# Binder changes against an OmpA-like domain-containing protein

The target is the OmpA-like domain-containing protein from *Chryseobacterium ginsenosidimutans*, possibly one domain of it.

Target sequence: MNVGEASQIASLAKGIDKKDPTLLDKEKWFTIENLYFETDSEKLKPGSEAQLDNIAKLLTAYPTLKLKLGGYTDNTGNEESNKTLSNLRAQSAKLYLMNLGIAADRIEAEGYGSQFPVCAENDTDECKAQNRRIAVRVLSW

Starting binder, our first reference: RIKNLKVTVYQIVDDKLKKKKAIIKELDDDTLILEVDGEEFELKGGSKKPPAFDEDEDYNGFYVVDKIDGDLWVAAMIRSKDGKKRVYFAKIN

Backbone model:
Amino acid sequence: MNVGEASQIASLAKGIDKKDPTLLDKEKWFTIENLYFETDSEKLKPGSEAQLDNIAKLLTAYPTLKLKLGGYTDNTGNEESNKTLSNLRAQSAKLYLMNLGIAADRIEAEGYGSQFPVCAENDTDECKAQNRRIAVRVLSW
Amino acid sequence: RIKNLKVTVYQIVDDKLKKKKAIIKELDDDTLILEVDGEEFELKGGSKKPPAFDEDEDYNGFYVVDKIDGDLWVAAMIRSKDGKKRVYFAKIN
């Protein structure tokens, strides 16, 4: 999943710089695609860490900015497990940002399981990969 | 204060959720003693500032997570002797 990865976070940055009030819309999310967290980070895709690094730079450049991270799964498996995985995925991204120096109270994290697919068919590997994501939205600035 | 609480710890490994049985031997405001697979870790933290992973030093810490569906969780961040980094999540209610 590679279309728009850098451009979604770049679009977020542009919106913050312009003070675009539509960013405060609860439905305005920006996807951090292909983001994986393991105990062995050598397996992470290079673009995934760069996007979190860019989010950290935004939080540093705009000291009053507060963000929310949303975790999501595809529609396979038990939904209780999906909710847990999505929550822990979002928390892992939050921990990454905190390790770069961002205060915990500037980042909220919540898992949504499989509730909000971006690809509704959910029966191909490509569709499932799109739904397995972490996204970010603006809470306040 | 928690002593000798049996918990399930969770890891995300290769984008999959893995579970293990573990024991929180002690948890207070700044110390977590966690036993997983017979190995015991003493972790510092519990403040709003998480411990940083440092590539060149042993540093083990934890962070209390308080926004997962009203349940209280901890994240134990461990660097093992072989240099690999692990994060264990545990619900502690």

Every structure and every binding outcome in this talk was computed, not measured, so experiments could tell a different story.

## D15N

We begin with D15N, for which the predicted outcome was no change in affinity. Position 15 lies in a binder loop. In the reference, D15 touched the target's Y36 and formed salt bridges with its R89 and R132. N15 still touched Y36, and its backbone hydrogen-bonded to R89, but without a charge it could form no salt bridge. Perhaps the contacts that remained made up for that loss. The reference stayed as it was, with D15.

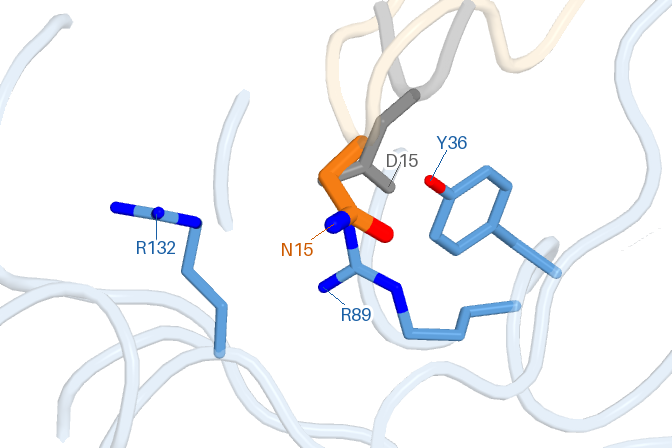
Close-up of D15N, with the old side chain in gray, the new one in orange, and target residues Y36, R89 and R132 in blue. Here and below, any dashes link polar atoms that lie close in one sampled model; the text follows the consensus of the predictions, so the two can differ.

## I12M

With I12M, the predicted hold of the binder on the target loosened. This residue sits on the binder's first strand. There, I12 rested against L85, L88 and R89 of the target. M12 kept L85 and R89 but lost L88. Both side chains are hydrophobic, so polarity was not the issue; a likelier reason is that a greasy contact went missing and nothing replaced it. The reference kept I12.

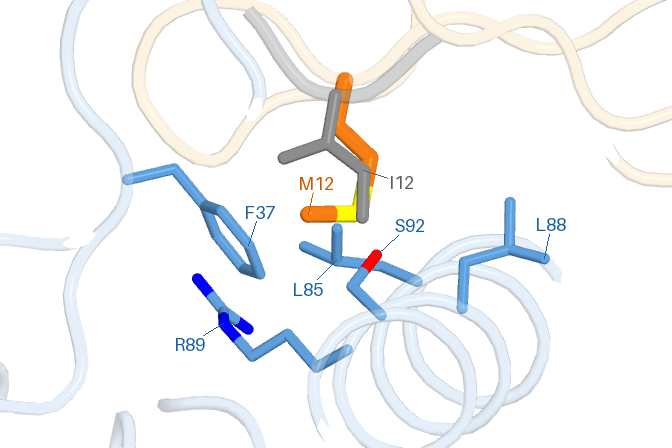
Close-up of I12M, with target residues F37, L85, L88, R89 and S92.

## V87M

It was V87M that was evaluated next, and the resulting binder was predicted to be a tighter one than the reference. Position 87 is on the binder's seventh strand, where V87 only grazed the target's T39 and L95. M87 settled firmly against L95. Methionine is longer than valine and also hydrophobic, which probably let it make more of that leucine. Nearby, the binder's P50 gained contact with N99, P51 gained a backbone hydrogen bond to N99, and D15 now touched R132. V87M was carried forward, so the reference from here on had M87.

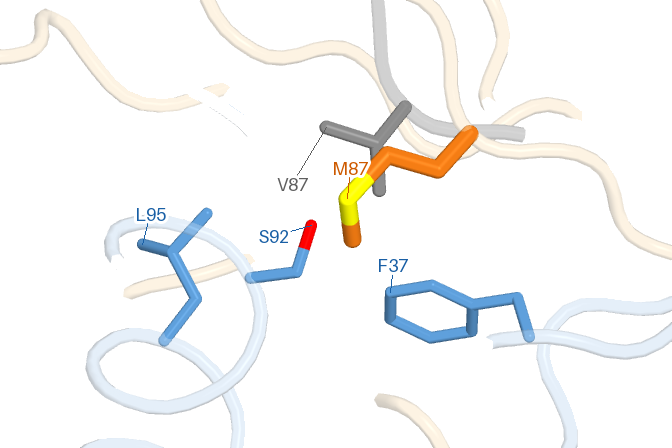
Close-up of V87M, with target residues F37, S92 and L95.

## Y63M

Y63M, applied to this new reference, was predicted to yield a binder equivalent to it. Y63, on the fifth strand, lay against the target's L95 and M98. M63 kept only M98. Elsewhere, the binder's V65 picked up L95 but let go of Q91, and D66 formed a salt bridge with K94. V13 lost its contact with T39, and the backbone of D15 lost its hydrogen bond to R89. These gains and losses may roughly have cancelled. The reference kept Y63.

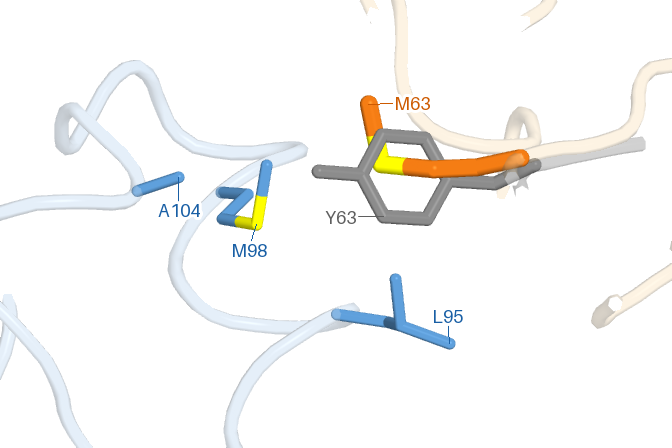
Close-up of Y63M, with target residues L95, M98 and A104.

## M77Y

Under M77Y, binding to the target was predicted to be worse. Position 77 is on the sixth strand, and in the reference M77 had no steady contact with the target. Y77 did little more, only brushing L95 and N99. Meanwhile three contacts vanished elsewhere: the binder's V13 with T39, D15 with R132, and P50 with N99. Tyrosine is bulkier than methionine, and that bulk may have disturbed the neighbors without earning a solid contact of its own. The reference kept M77.

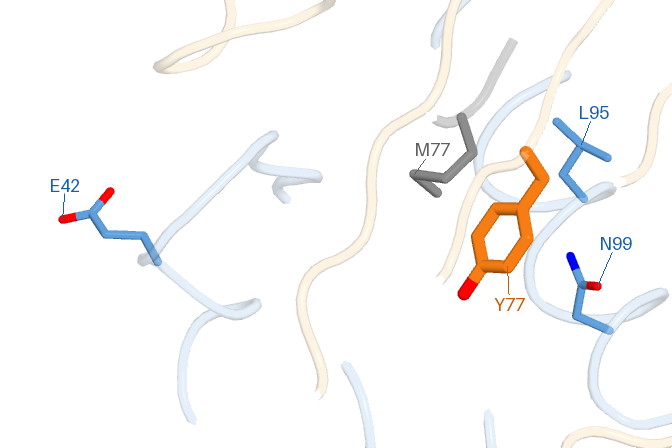
Close-up of M77Y, with target residues E42, L95 and N99.

## E55L with F89Y

This step paired two changes, E55L in a loop and F89Y on the seventh strand. Together they were predicted to be binding-neutral. E55 had touched the target's K43, whereas L55 lay against Y96. F89 had covered L88, S92 and L95, while Y89 held on to L88 alone. The binder's V13 also lost T39. Tyrosine is still a large aromatic, which may be why the swap at 89 was tolerated, but the pair does not show what either change did alone. The reference kept E55 and F89.

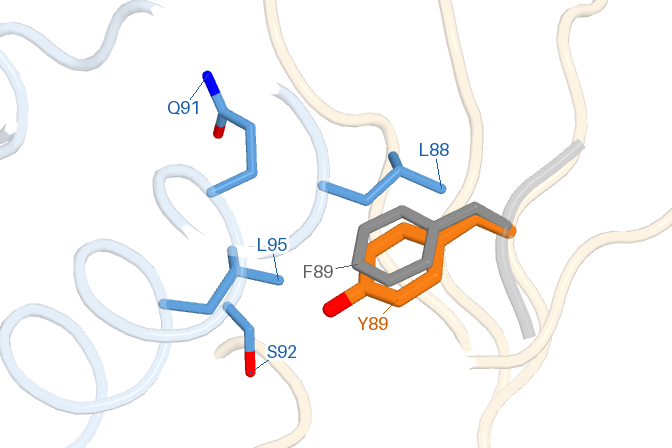
Close-up of F89Y, with target residues L88, Q91, S92 and L95.

## L17F with R86H

Here L17F, on the second strand, came together with R86H, on the seventh. The predicted outcome for the pair was no change in affinity. L17 had rested on the target's T84 and L85, and F17 did exactly the same. R86 had only skimmed D40, and so did H86. D15 lost its salt bridge with R89, yet the prediction did not move. With the direct contacts so alike at both positions, a level result is unsurprising. The reference kept L17 and R86.

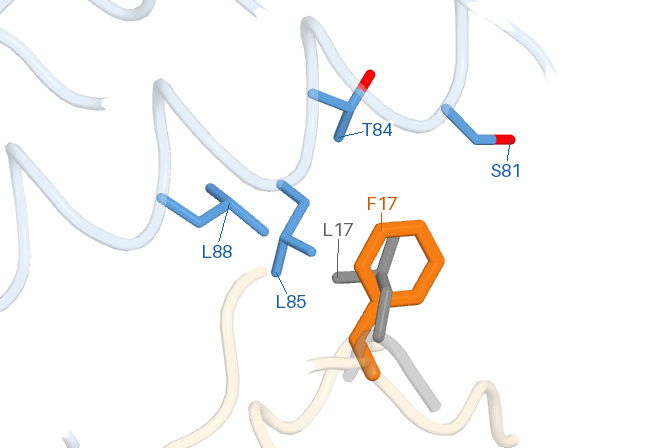
Close-up of L17F, with target residues S81, T84, L85 and L88.

## K85R with R86K

Two neighbors on the seventh strand changed in this step, K85R and R86K, and the predicted hold on the target was unchanged. K85 had lightly touched D40, S41 and E42 on the target; R85 made a firmer contact with E42. R86 had skimmed D40; K86 sat against it properly. Lysine and arginine are both positively charged, and the target residues here include two acids, so either side chain probably suits the spot. The reference kept K85 and R86.

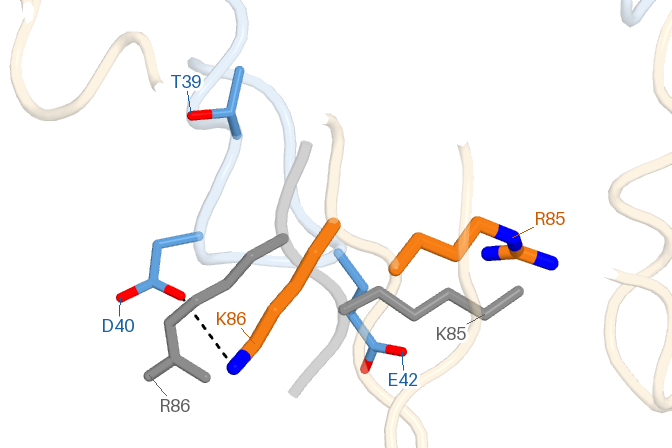
Close-up of K85R and R86K, with target residues T39, D40 and E42.

## I12F

Back on the first strand, it was I12F that was evaluated, and the resulting binder was predicted to be as tight as the reference. I12 touched the target's L85, L88 and R89. F12 gave up L88, just as M12 had, but it reached F37 instead. That new contact between aromatic residues may have paid for the lost one. Some contacts elsewhere went too: Y10 with T84, I68 with Q91, and a hydrogen bond from D69 to N87. The reference kept I12.

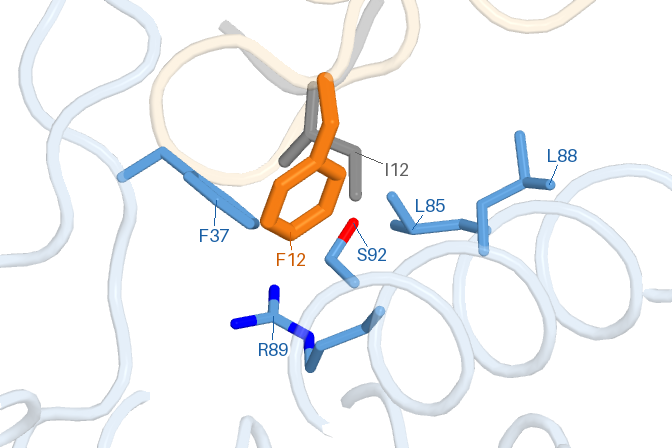
Close-up of I12F, with target residues F37, L85, L88, R89 and S92.

## R86F with F89T

Both changes in this step were on the seventh strand: R86F and F89T. Applied together, they were predicted to yield a far looser binder of the target. In the reference, R86 only skimmed D40, while F89 covered L88, S92 and L95. For the variant, the model could not place the binder with confidence, so there are no new contacts to read. Threonine is much smaller than phenylalanine and partly polar, a poor substitute for a greasy contact, but R86F may share the blame. The reference kept R86 and F89.

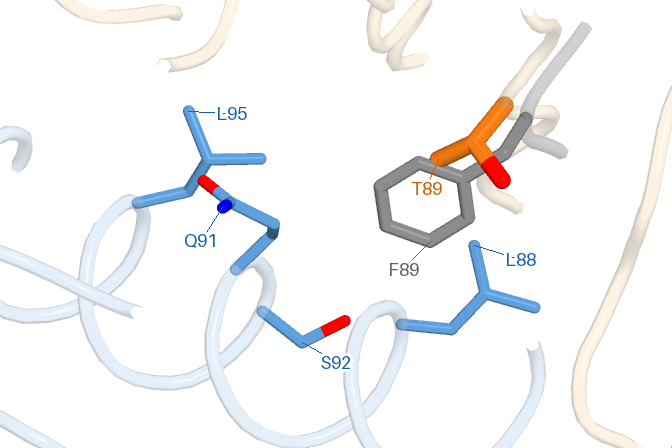
Close-up of F89T, with target residues L88, Q91, S92 and L95.

## F89M

Under F89M, a single change, binding was predicted to be unaffected. F89 had touched the target's L88, S92 and L95; M89 touched L88, Q91 and S92. The binder also shifted on the target. L17 gained L88, and F62 gained L95 and M98, while F53 lost L95 and the backbones of D15 and P51 lost their hydrogen bonds to R89 and N99. Methionine is not aromatic, but it is long and hydrophobic, and that was perhaps enough here. The reference kept F89.

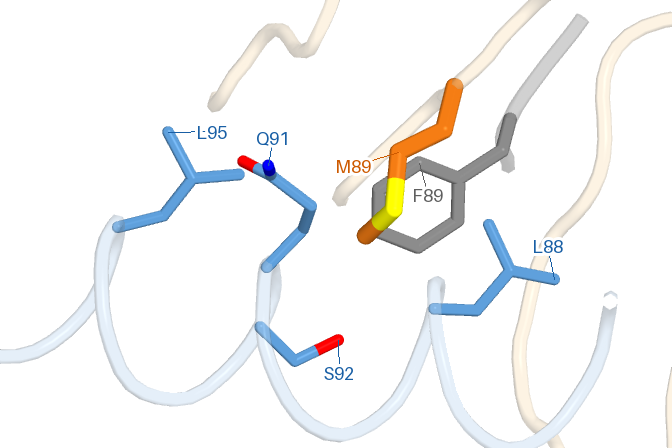
Close-up of F89M, with target residues L88, Q91, S92 and L95.

## F89I

F89I, again on its own, was predicted to be a large loss for binding. The starting point was the same: F89 against the target's L88, S92 and L95. With I89, no reliable placement of the binder emerged, so the new contacts are unknown. Isoleucine is as greasy as methionine but shorter, so reach may matter at this position as well as hydrophobicity. The reference kept F89.

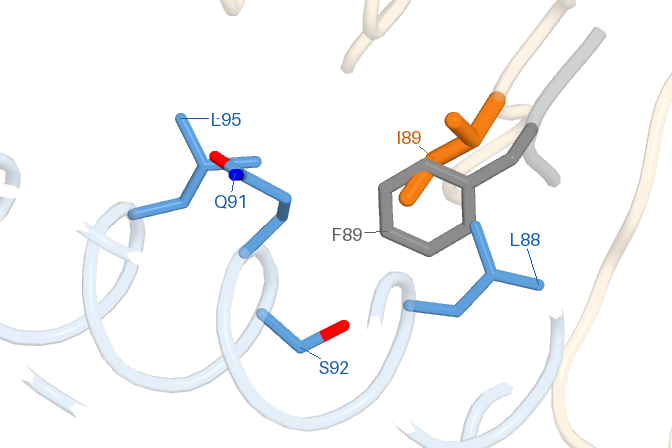
Close-up of F89I, with target residues L88, Q91, S92 and L95.

## K84R with F89L

This step joined K84R and F89L, both on the seventh strand, and its predicted outcome was a loss of affinity. K84 had rested on the target's D40, while R84 only grazed D40, S41 and E42. L89 touched N87, L88 and Q91, but no longer S92 or L95. The binder shifted, and Y10 lost L88 while D15 lost its contact with R132 and its backbone hydrogen bond to R89. Leucine is shorter than phenylalanine, which may explain the missing L95, though the two changes cannot be separated. The reference kept K84 and F89.

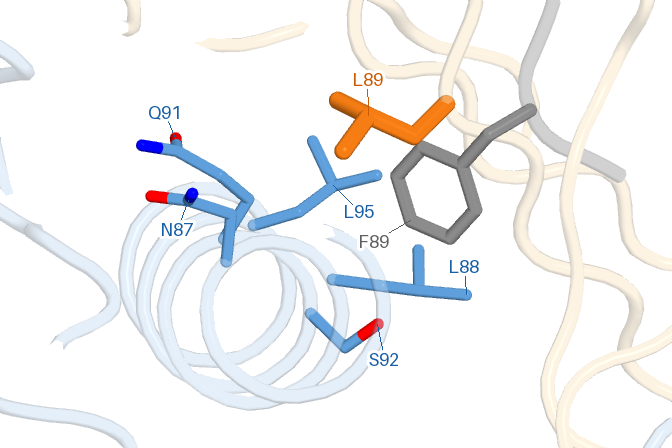
Close-up of F89L, with target residues N87, L88, Q91, S92 and L95.

## D15Q with M87D

Next came D15Q in the loop together with M87D on the seventh strand, and with this pair the predicted hold on the target loosened greatly. D15 had touched Y36 and R132, formed salt bridges with R89 and R132, and hydrogen-bonded to R89 through its backbone. M87 had rested on L95. The variant could not be placed with confidence. M87D swaps a greasy side chain for a charged one beside a leucine, a plausible source of trouble, but D15Q also removed a charge, and nothing here tells the two apart. The reference kept D15 and M87.

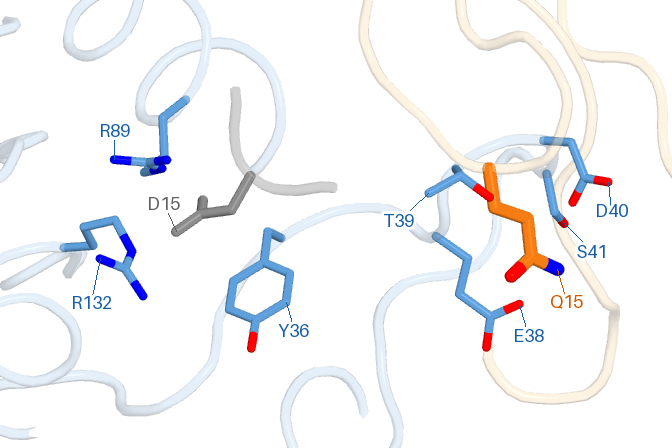
Close-up of D15Q laid onto the earlier design's pose, with target residues Y36, E38, T39, D40, S41, R89 and R132.

## P50I

It was P50I that was evaluated in this step, and the binder was predicted to be as tight as the reference. Position 50 is in a loop. P50 touched the target's M98 and N99, and I50 touched the same two. Around it, Y63 gained A104 and D69 gained contact with K83, while V13 lost T39 and D15 lost R132 and its backbone hydrogen bond to R89. Both side chains are hydrophobic, which probably kept the local contact intact. The reference kept P50.

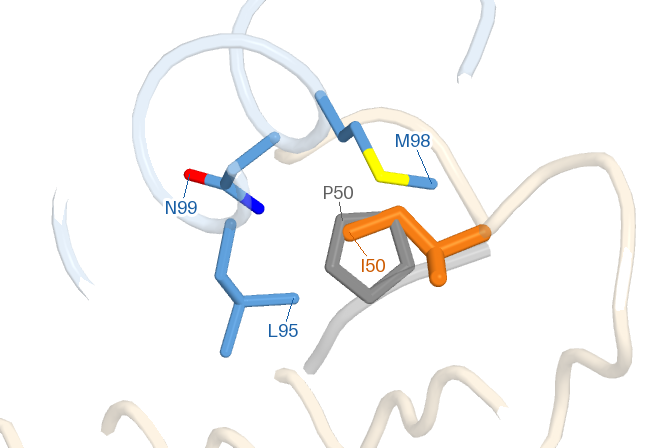
Close-up of P50I, with target residues L95, M98 and N99.

## I68L with F89L

I68L, on the fifth strand, was combined with F89L, on the seventh. Applied together, they were predicted to yield a far looser binder of the target. I68 had touched N87 and Q91, and L68 kept only N87. L89 again met N87, L88 and Q91, without S92 or L95. The binder shifted: Y63 gained Q91, but Y10 lost L88, and D14 came close to E38, which carries the same negative charge. Lost contacts and that repulsion may both have counted, and the pair leaves their shares open. The reference kept I68 and F89.

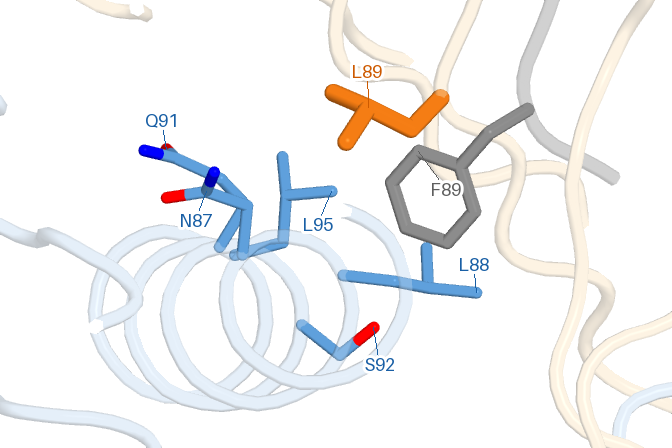
Close-up of F89L, with target residues N87, L88, Q91, S92 and L95.

## S47N with V64Y

This step combined S47N, in a loop, with V64Y, on the fifth strand. Under the pair, binding was predicted to be far better. Neither S47 nor V64 had a steady contact with the target. N47 merely brushed A104, but Y64 hydrogen-bonded to Q91 and lay against Q91, K94, L95 and M98. The binder shifted, and F62 gained L95, M98 and N99, while Y10 lost T84, P50 lost N99 and D15 lost its backbone hydrogen bond to R89. Tyrosine offers both an aromatic ring and a polar hydroxyl, which may suit this mixed patch. The contacts point mostly to Y64, but S47N was never tried alone. Both changes were carried forward.

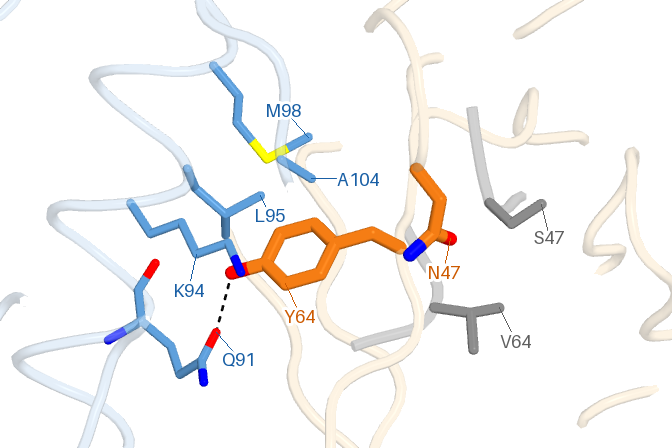
Close-up of V64Y and S47N, with target residues Q91, K94, L95, M98 and A104.

## The final design

The best design overall was therefore the starting binder with V87M, S47N and V64Y, predicted to bind far better than the start.

Final sequence: RIKNLKVTVYQIVDDKLKKKKAIIKELDDDTLILEVDGEEFELKGGNKKPPAFDEDEDYNGFYYVDKIDGDLWVAAMIRSKDGKKRMYFAKIN

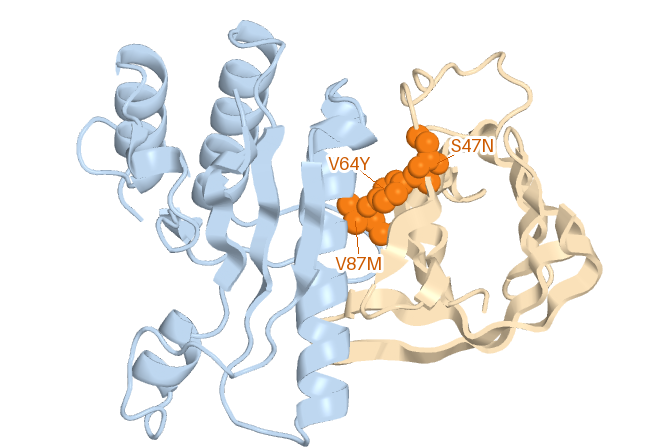
The whole final complex, with the target in pale blue, the binder in pale orange, and the side chains that differ from the start as orange spheres.

## What this target wants from a binder

The predictions favored a greasy core ringed by charge. The target's L85, L88, L95 and M98 form much of that core, and the binder meets them through positions 12, 17, 62, 64, 87 and 89.

Position 89 appeared the most sensitive. It favored a long hydrophobic side chain: phenylalanine and methionine were predicted equal, and tyrosine held up in a pair. Isoleucine alone was predicted far worse. Leucine and threonine appeared only in losing pairs, so the case against them is weaker.

At 87, methionine was favored over valine; aspartate is best avoided, though it was tested only alongside D15Q. At 64, tyrosine looks valuable, with credit still shared with N47. At 12, isoleucine and phenylalanine did equally well, and methionine did worse. At 77, methionine was favored over tyrosine.

Around the rim, the binder's acids at 15, 66 and 69 face the target's R89, R132, K94 and K83, and its basic strand end at 84 to 86 lies near D40 and E42. Matching opposite charges is sensible there, but D15N was predicted neutral, so no single salt bridge should be assumed essential. Positions 50 and 63 each tolerated a hydrophobic replacement.